Biochemist: What is the target, and where does the binder sit?

Structural biologist: It is a TerB family tellurite resistance protein from a Saprospiraceae bacterium, possibly a single domain of it. The site is mostly helical, mixing aromatic and aliphatic side chains with acidic ones. A 90-residue minibinder lies against it through its second and third helices. All structures and binding effects here are computed, not measured.

Biochemist: The target sequence is: MSELKYSYNEFLGLLLIYIAHVDMEFTEDEREMIKNKIGQNALEKVLADFENMSDFQAFQAILSYKGVYYPTTEQKEEIMTDIKKLFLSDHDFSTLEKETYHFLLNMM

The starting binder, our initial reference, is: MEIIEEIIKVLKELIKNEDPAFAKLLRWILRLFEEAQKEGSPESQKILIQIVKEAIERLEKIVEKKKGGTGSEEKYRKLFRLMRKFLKEQ

A model of the two together, with the target as the first chain:
């Protein structure tokens, strides 16, 4: 668990996969969007790792990168903007589905 | 019985009677509680405290807007009372 040494793109991939898993069904369209954002090699690596994690372990891993990848409110907001742009193109989230997303990001 | 186990029990009951979208949020919180309890580490406990704080703030607002059935309302009151008790004992 403490052996994950993710680049920024791999960390972003983990976060995107986690949100798709928790808040939405992880569809082929979402997989393709994540691939386009982080690249096929990073996607394959992170998906393989994610399949061996519990929800809590993945959450812990995301939180563990705070000091490196999102230590400031500004950097966290940049990540949130990227997530919104990627996932909101053709889909309206229900108010309650948005609450799951916001719960995660407030914990970050 | 520990407070976390009581919170888990109440969450399971609430999930049975909720609409699909809100149930999804409650299930995610439930999974985090159950999985953190299995780990039982000081680090997992710190994360649980943060989850409880966020849950009180966010879930109470959602539940207040719903003003749904009386039985569910009492279970939500019990949930939040347990969550606050958990925080006091930390």

Each variant is built from and compared with the reference, the best design so far. What happens with E to R at position 39 plus I to K at position 62?

Structural biologist: The pair is predicted to impair binding greatly. In the reference, binder E39 rests against target F56, and binder I62 against target L96 and E99. The variant has no reliable placement, so its contacts are unknown, and neither mutation can be singled out.

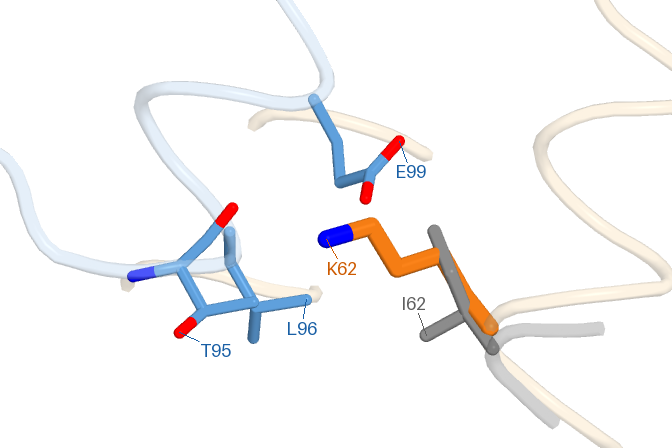
I to K at position 62, laid onto the reference pose, with the old side chain gray, the new one orange and target T95, L96 and E99 blue. Only one of the repeated predictions is pictured each time, with dashes for its possible hydrogen bonds; some don't hold up in repeat predictions, and the text doesn't count them.

Biochemist: And I to A at position 51 with E to L at position 54?

Structural biologist: That comes out far behind in the prediction. Binder I51 normally touches target M107, while binder E54 meets target F103 and hydrogen-bonds to N106. Alanine offers less surface and leucine cannot make that bond, but without a dependable pose these are only possible causes.

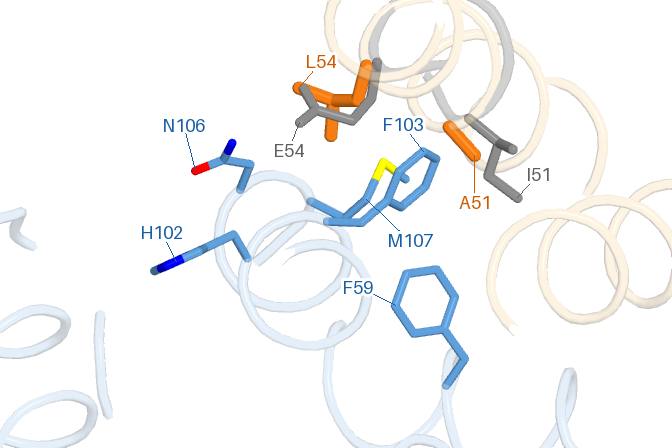
I to A at position 51 and E to L at position 54, laid onto the reference pose near target F103, N106 and M107.

Biochemist: What about E to Q at position 35?

Structural biologist: It is expected to be a much weaker binder. Binder E35 hydrogen-bonds to the backbone of target D55 and F56, where a helix begins. Glutamine still touches both but loses those bonds, and binder W28 also loses its bond to target Y18. The exposed backbone NH groups at a helix start probably favor a negatively charged acceptor.

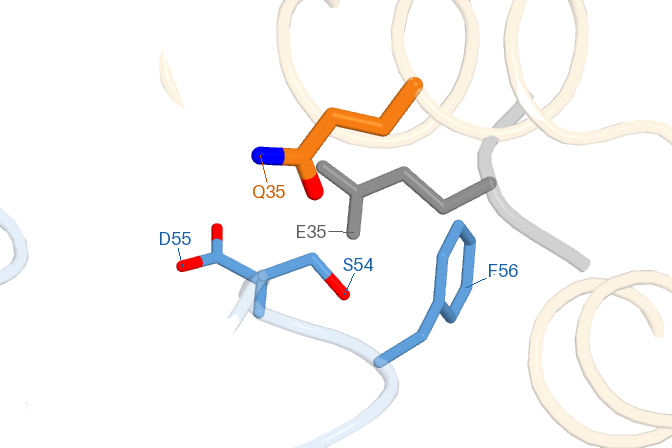
E to Q at position 35, with target S54, D55 and F56.

Biochemist: How does R to N at position 58 fare?

Structural biologist: It is predicted to impair binding. Binder R58 forms a salt bridge with target E99 and lies against F103. Asparagine only grazes target F103 and N106, apparently lacking the reach and charge for that job.

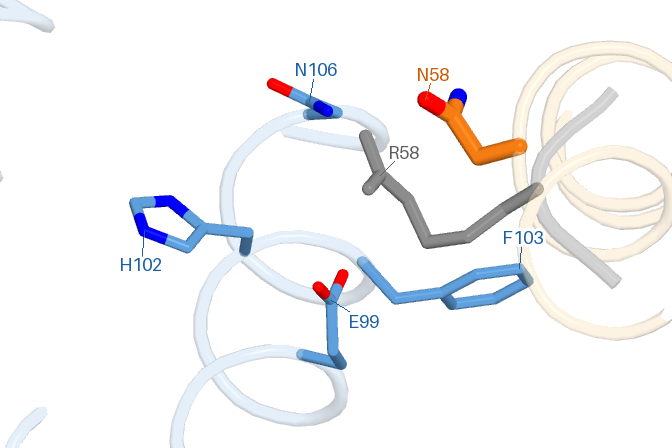
R to N at position 58, with target E99, H102, F103 and N106.

Biochemist: Suppose we take W to E at position 28 and E to L at position 39?

Structural biologist: The variant comes out behind in the prediction. Binder W28 hydrogen-bonds to target Y18 and nestles among Y18, V22, F59, F103 and L104. Glutamate keeps the bond and the V22 contact, but gives up the other packing and brings negative charge near target D55. Binder L39 still touches target F56. Position 28 looks the likelier cause, though it is not isolated.

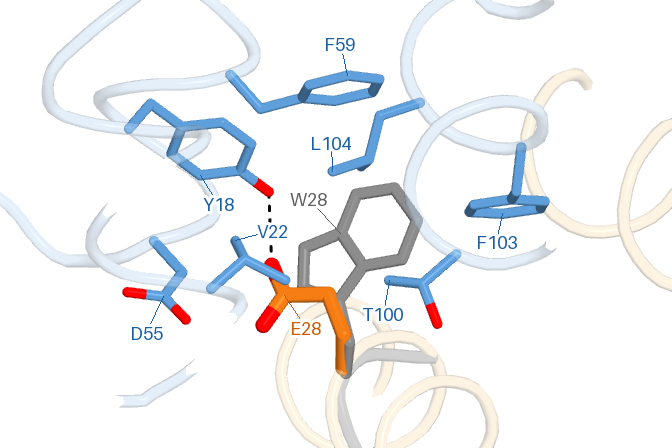
W to E at position 28, with target Y18, V22, D55, F59, F103 and L104.

Biochemist: What does L to F at position 25 do?

Structural biologist: It is predicted to improve binding greatly, and this variant becomes the reference. Leucine touches target T100 and F103, whereas phenylalanine lies across L96, E99 and T100. Elsewhere, binder I51 gains target F56 and F59, and binder E39 hydrogen-bonds to target Q57, while binder A21 and A55 lose packing. The broader ring may cover this helix surface better and subtly reseat the binder.

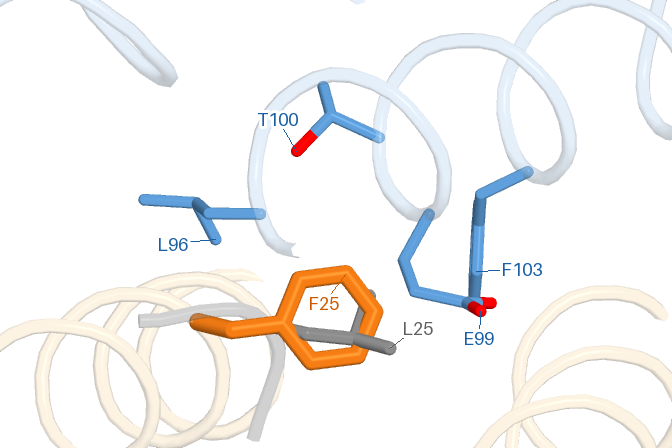
L to F at position 25, with target L96, E99, T100 and F103.

Biochemist: And L to I at position 32 together with S to L at position 44?

Structural biologist: A much weaker binder is expected. In the reference, binder L32 meets target D55, F56 and F59, and binder S44 also meets F56. No trustworthy pose emerges for the variant. Altered branching or added bulk might crowd that ring.

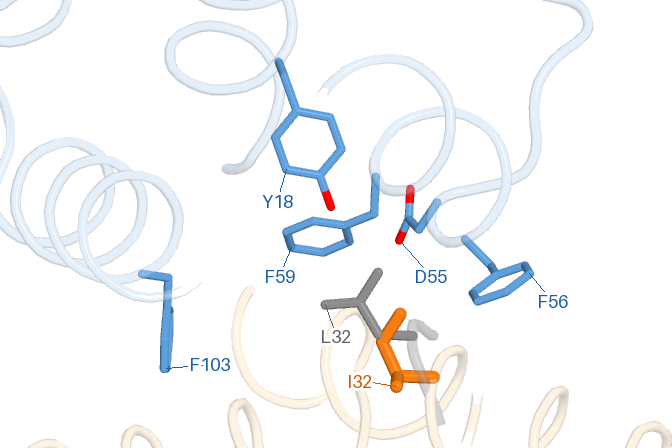
L to I at position 32, with target D55, F56, F59 and F103.

Biochemist: What about K to R at position 24?

Structural biologist: Predicted binding is essentially unchanged, so lysine stays. In the current reference it makes a salt bridge with target E25, while arginine instead leans on target M24 and L96. The exchange seems roughly even.

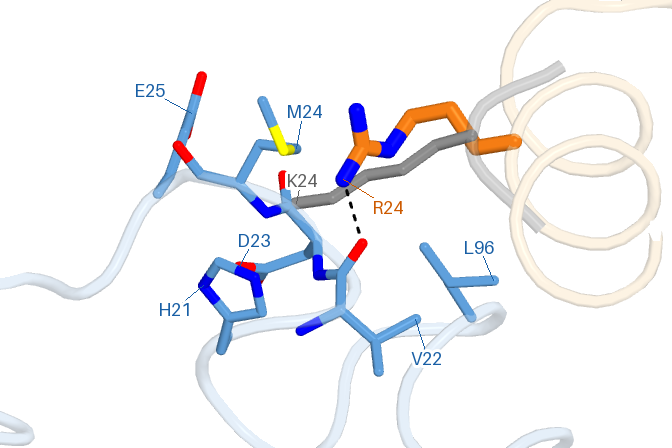
K to R at position 24, with target D23, M24, E25 and L96.

Biochemist: How about Q to D at position 50 with Y to F at position 76?

Structural biologist: This comes out ahead in the prediction, and both mutations enter the reference. Binder residue 50 touches target M107 before and after, and residue 76, in the binder's fourth helix, has no consistent target contact either way. Binder L32 and I51 both gain target F103, with L32 releasing target F59. That repacking may help, but the contacts do not show which mutation is responsible.

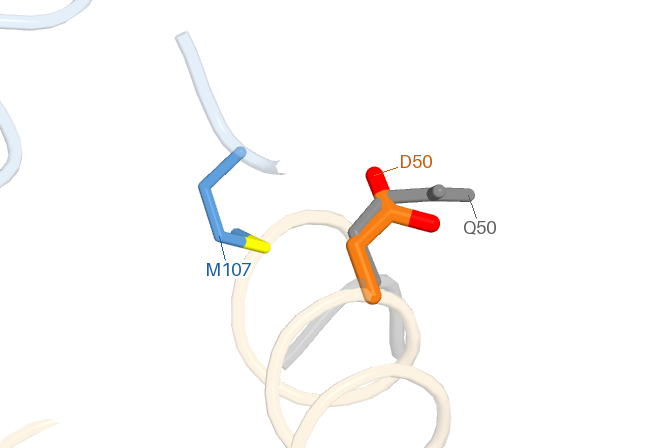
Q to D at position 50, with target M107.

Biochemist: What follows from I to Y at position 51 plus E to L at position 54?

Structural biologist: They are predicted to impair binding severely, leaving no credible pose. Binder I51 now sits among target F56, F59, F103 and M107, where tyrosine may not fit. Binder E54 also gives up the group that bonds to target N106. Both variants at position 51 include this leucine, so it could account for both outcomes.

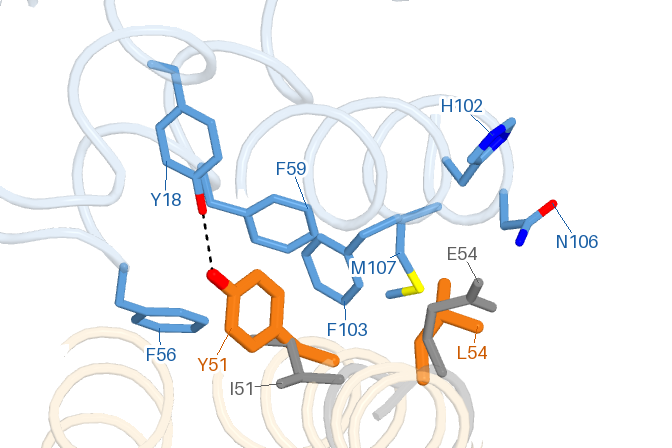
I to Y at position 51 and E to L at position 54, with target F56, F59, F103, N106 and M107.

Biochemist: And A to Q at position 36?

Structural biologist: In the prediction, it falls far behind. Either side chain touches target F56, but binder I29 and L32 lose target F103, and binder W28 loses target T100. New contacts, including a salt bridge from binder K24 to target D23, do not compensate. The longer side chain may nudge the second helix out of position.

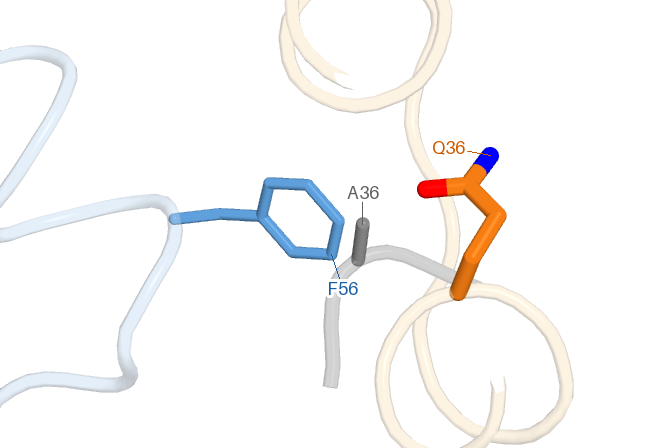
A to Q at position 36 beside target F56, with the old binder laid onto the new pose.

Biochemist: What does R to N at position 58 do in this reference?

Structural biologist: Here it is expected to give a much weaker binder. Arginine's salt bridge to target E99 and its packing with E99, H102 and F103 give way to a glancing touch on N106. Binder I62 also loses target L96. The direction matches the earlier result, again suggesting a need for length and positive charge.

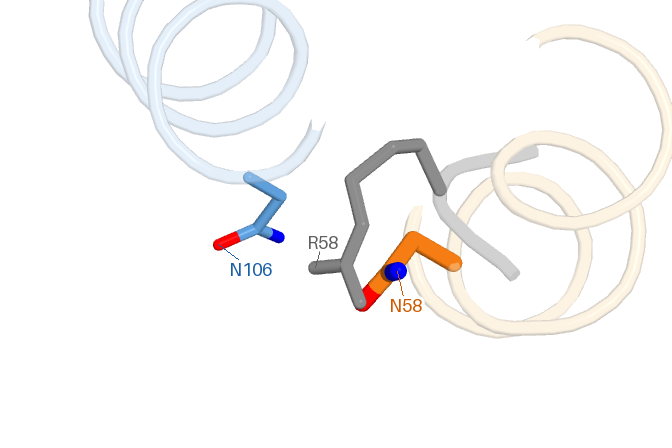
R to N at position 58 near target N106, with the old binder laid onto the new pose.

Biochemist: How does I to V at position 49 compare?

Structural biologist: It comes out about level in the prediction and is not carried forward. Neither side chain at this third-helix position steadily contacts the target, which probably explains the indifference.

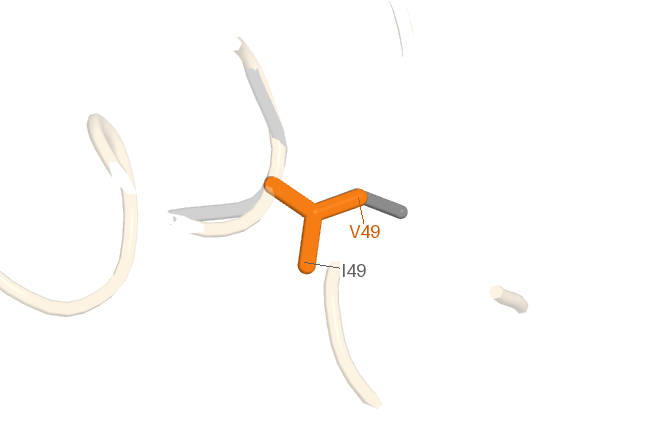
I to V at position 49, with no target residue close enough to draw.

Biochemist: What about L to R at position 32?

Structural biologist: That is predicted to impair binding sharply. Binder L32 lies against target D55, F56 and F103, and the variant cannot be placed with confidence. Although D55 is acidic, a long, charged side chain probably fits poorly between those aromatic rings.

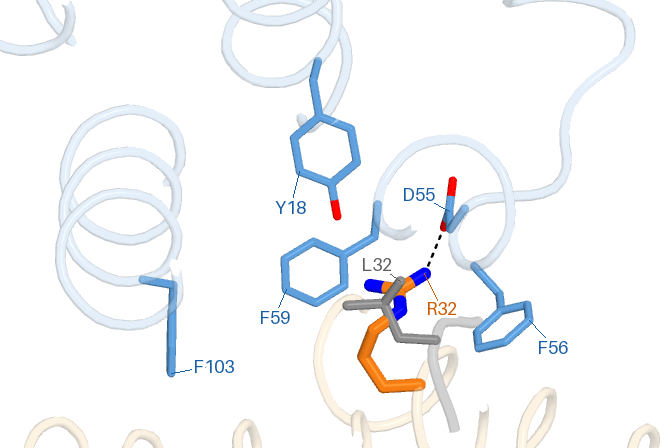
L to R at position 32, with target D55, F56, F59 and F103.

Biochemist: And E to A at position 35?

Structural biologist: This is expected to be a far weaker binder. Alanine still touches target F56 but loses S54 and the backbone bonds to D55 and F56. Binder F22, F25 and W28 shed contacts too. As with glutamine, the carboxylate seems to be the missing anchor.

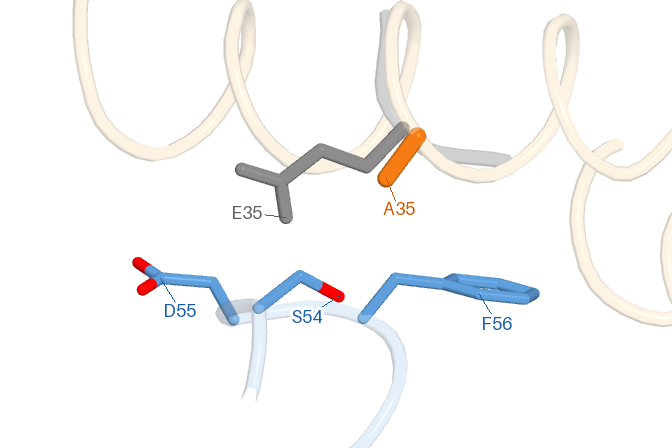
E to A at position 35, with target S54, D55 and F56.

Biochemist: What happens with A to G at position 21 and E to S at position 35?

Structural biologist: The pair comes out far behind in the prediction. Binder residue 21 only brushes target L96 in either form. Serine keeps a backbone bond to target F56 but not D55, and binder L32 loses target F56 and F103. A short, neutral side chain seems a poor substitute for glutamate, though glycine could also loosen the binder's helix.

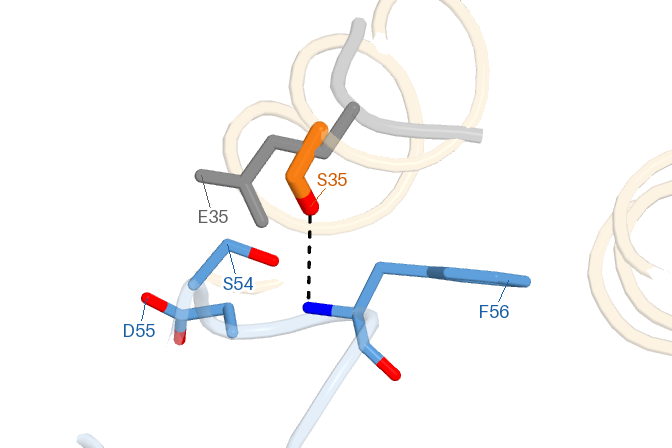
E to S at position 35, with target S54, D55 and F56.

Biochemist: Which design is best overall?

Structural biologist: The one carrying L to F at position 25, Q to D at position 50 and Y to F at position 76. It is expected to be a much stronger binder than the start, and its interface is predicted with confidence. Its sequence is: MEIIEEIIKVLKELIKNEDPAFAKFLRWILRLFEEAQKEGSPESQKILIDIVKEAIERLEKIVEKKKGGTGSEEKFRKLFRLMRKFLKEQ

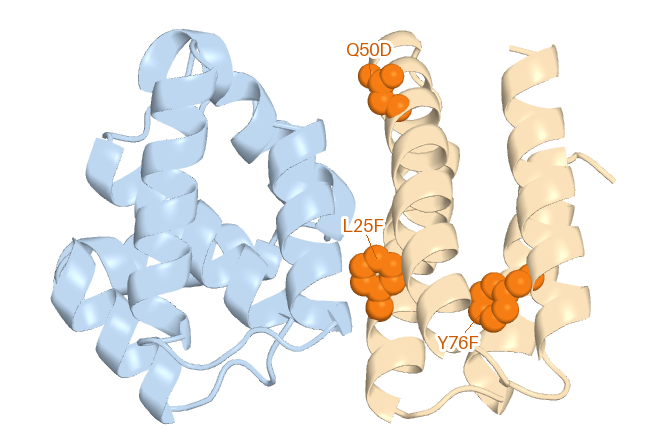
The final complex, with the target pale blue, the binder pale orange and side chains that differ from the start as orange spheres.

Biochemist: So what does this target want from a binder?

Structural biologist: The predictions favor close hydrophobic packing flanked by polar anchors. On the binder's second helix, that means phenylalanine at 25 against target L96 and T100, leucine at 32 between target F56 and F103, a small residue at 36, and glutamate at 35 bonding to the backbone of target D55 and F56. On the third helix, they favor arginine at 58 paired with target E99.

With evidence only from paired mutations, they also favor keeping binder W28 against target Y18, binder I51 among the target's phenylalanines, binder E54 bonded to target N106, and binder D50 and F76 together. Binder positions 24 and 49 tolerate the conservative changes tried. The predictions argue against removing the carboxylate at 35, shortening and neutralizing 58, putting charge at 32, or adding bulk beside target F56.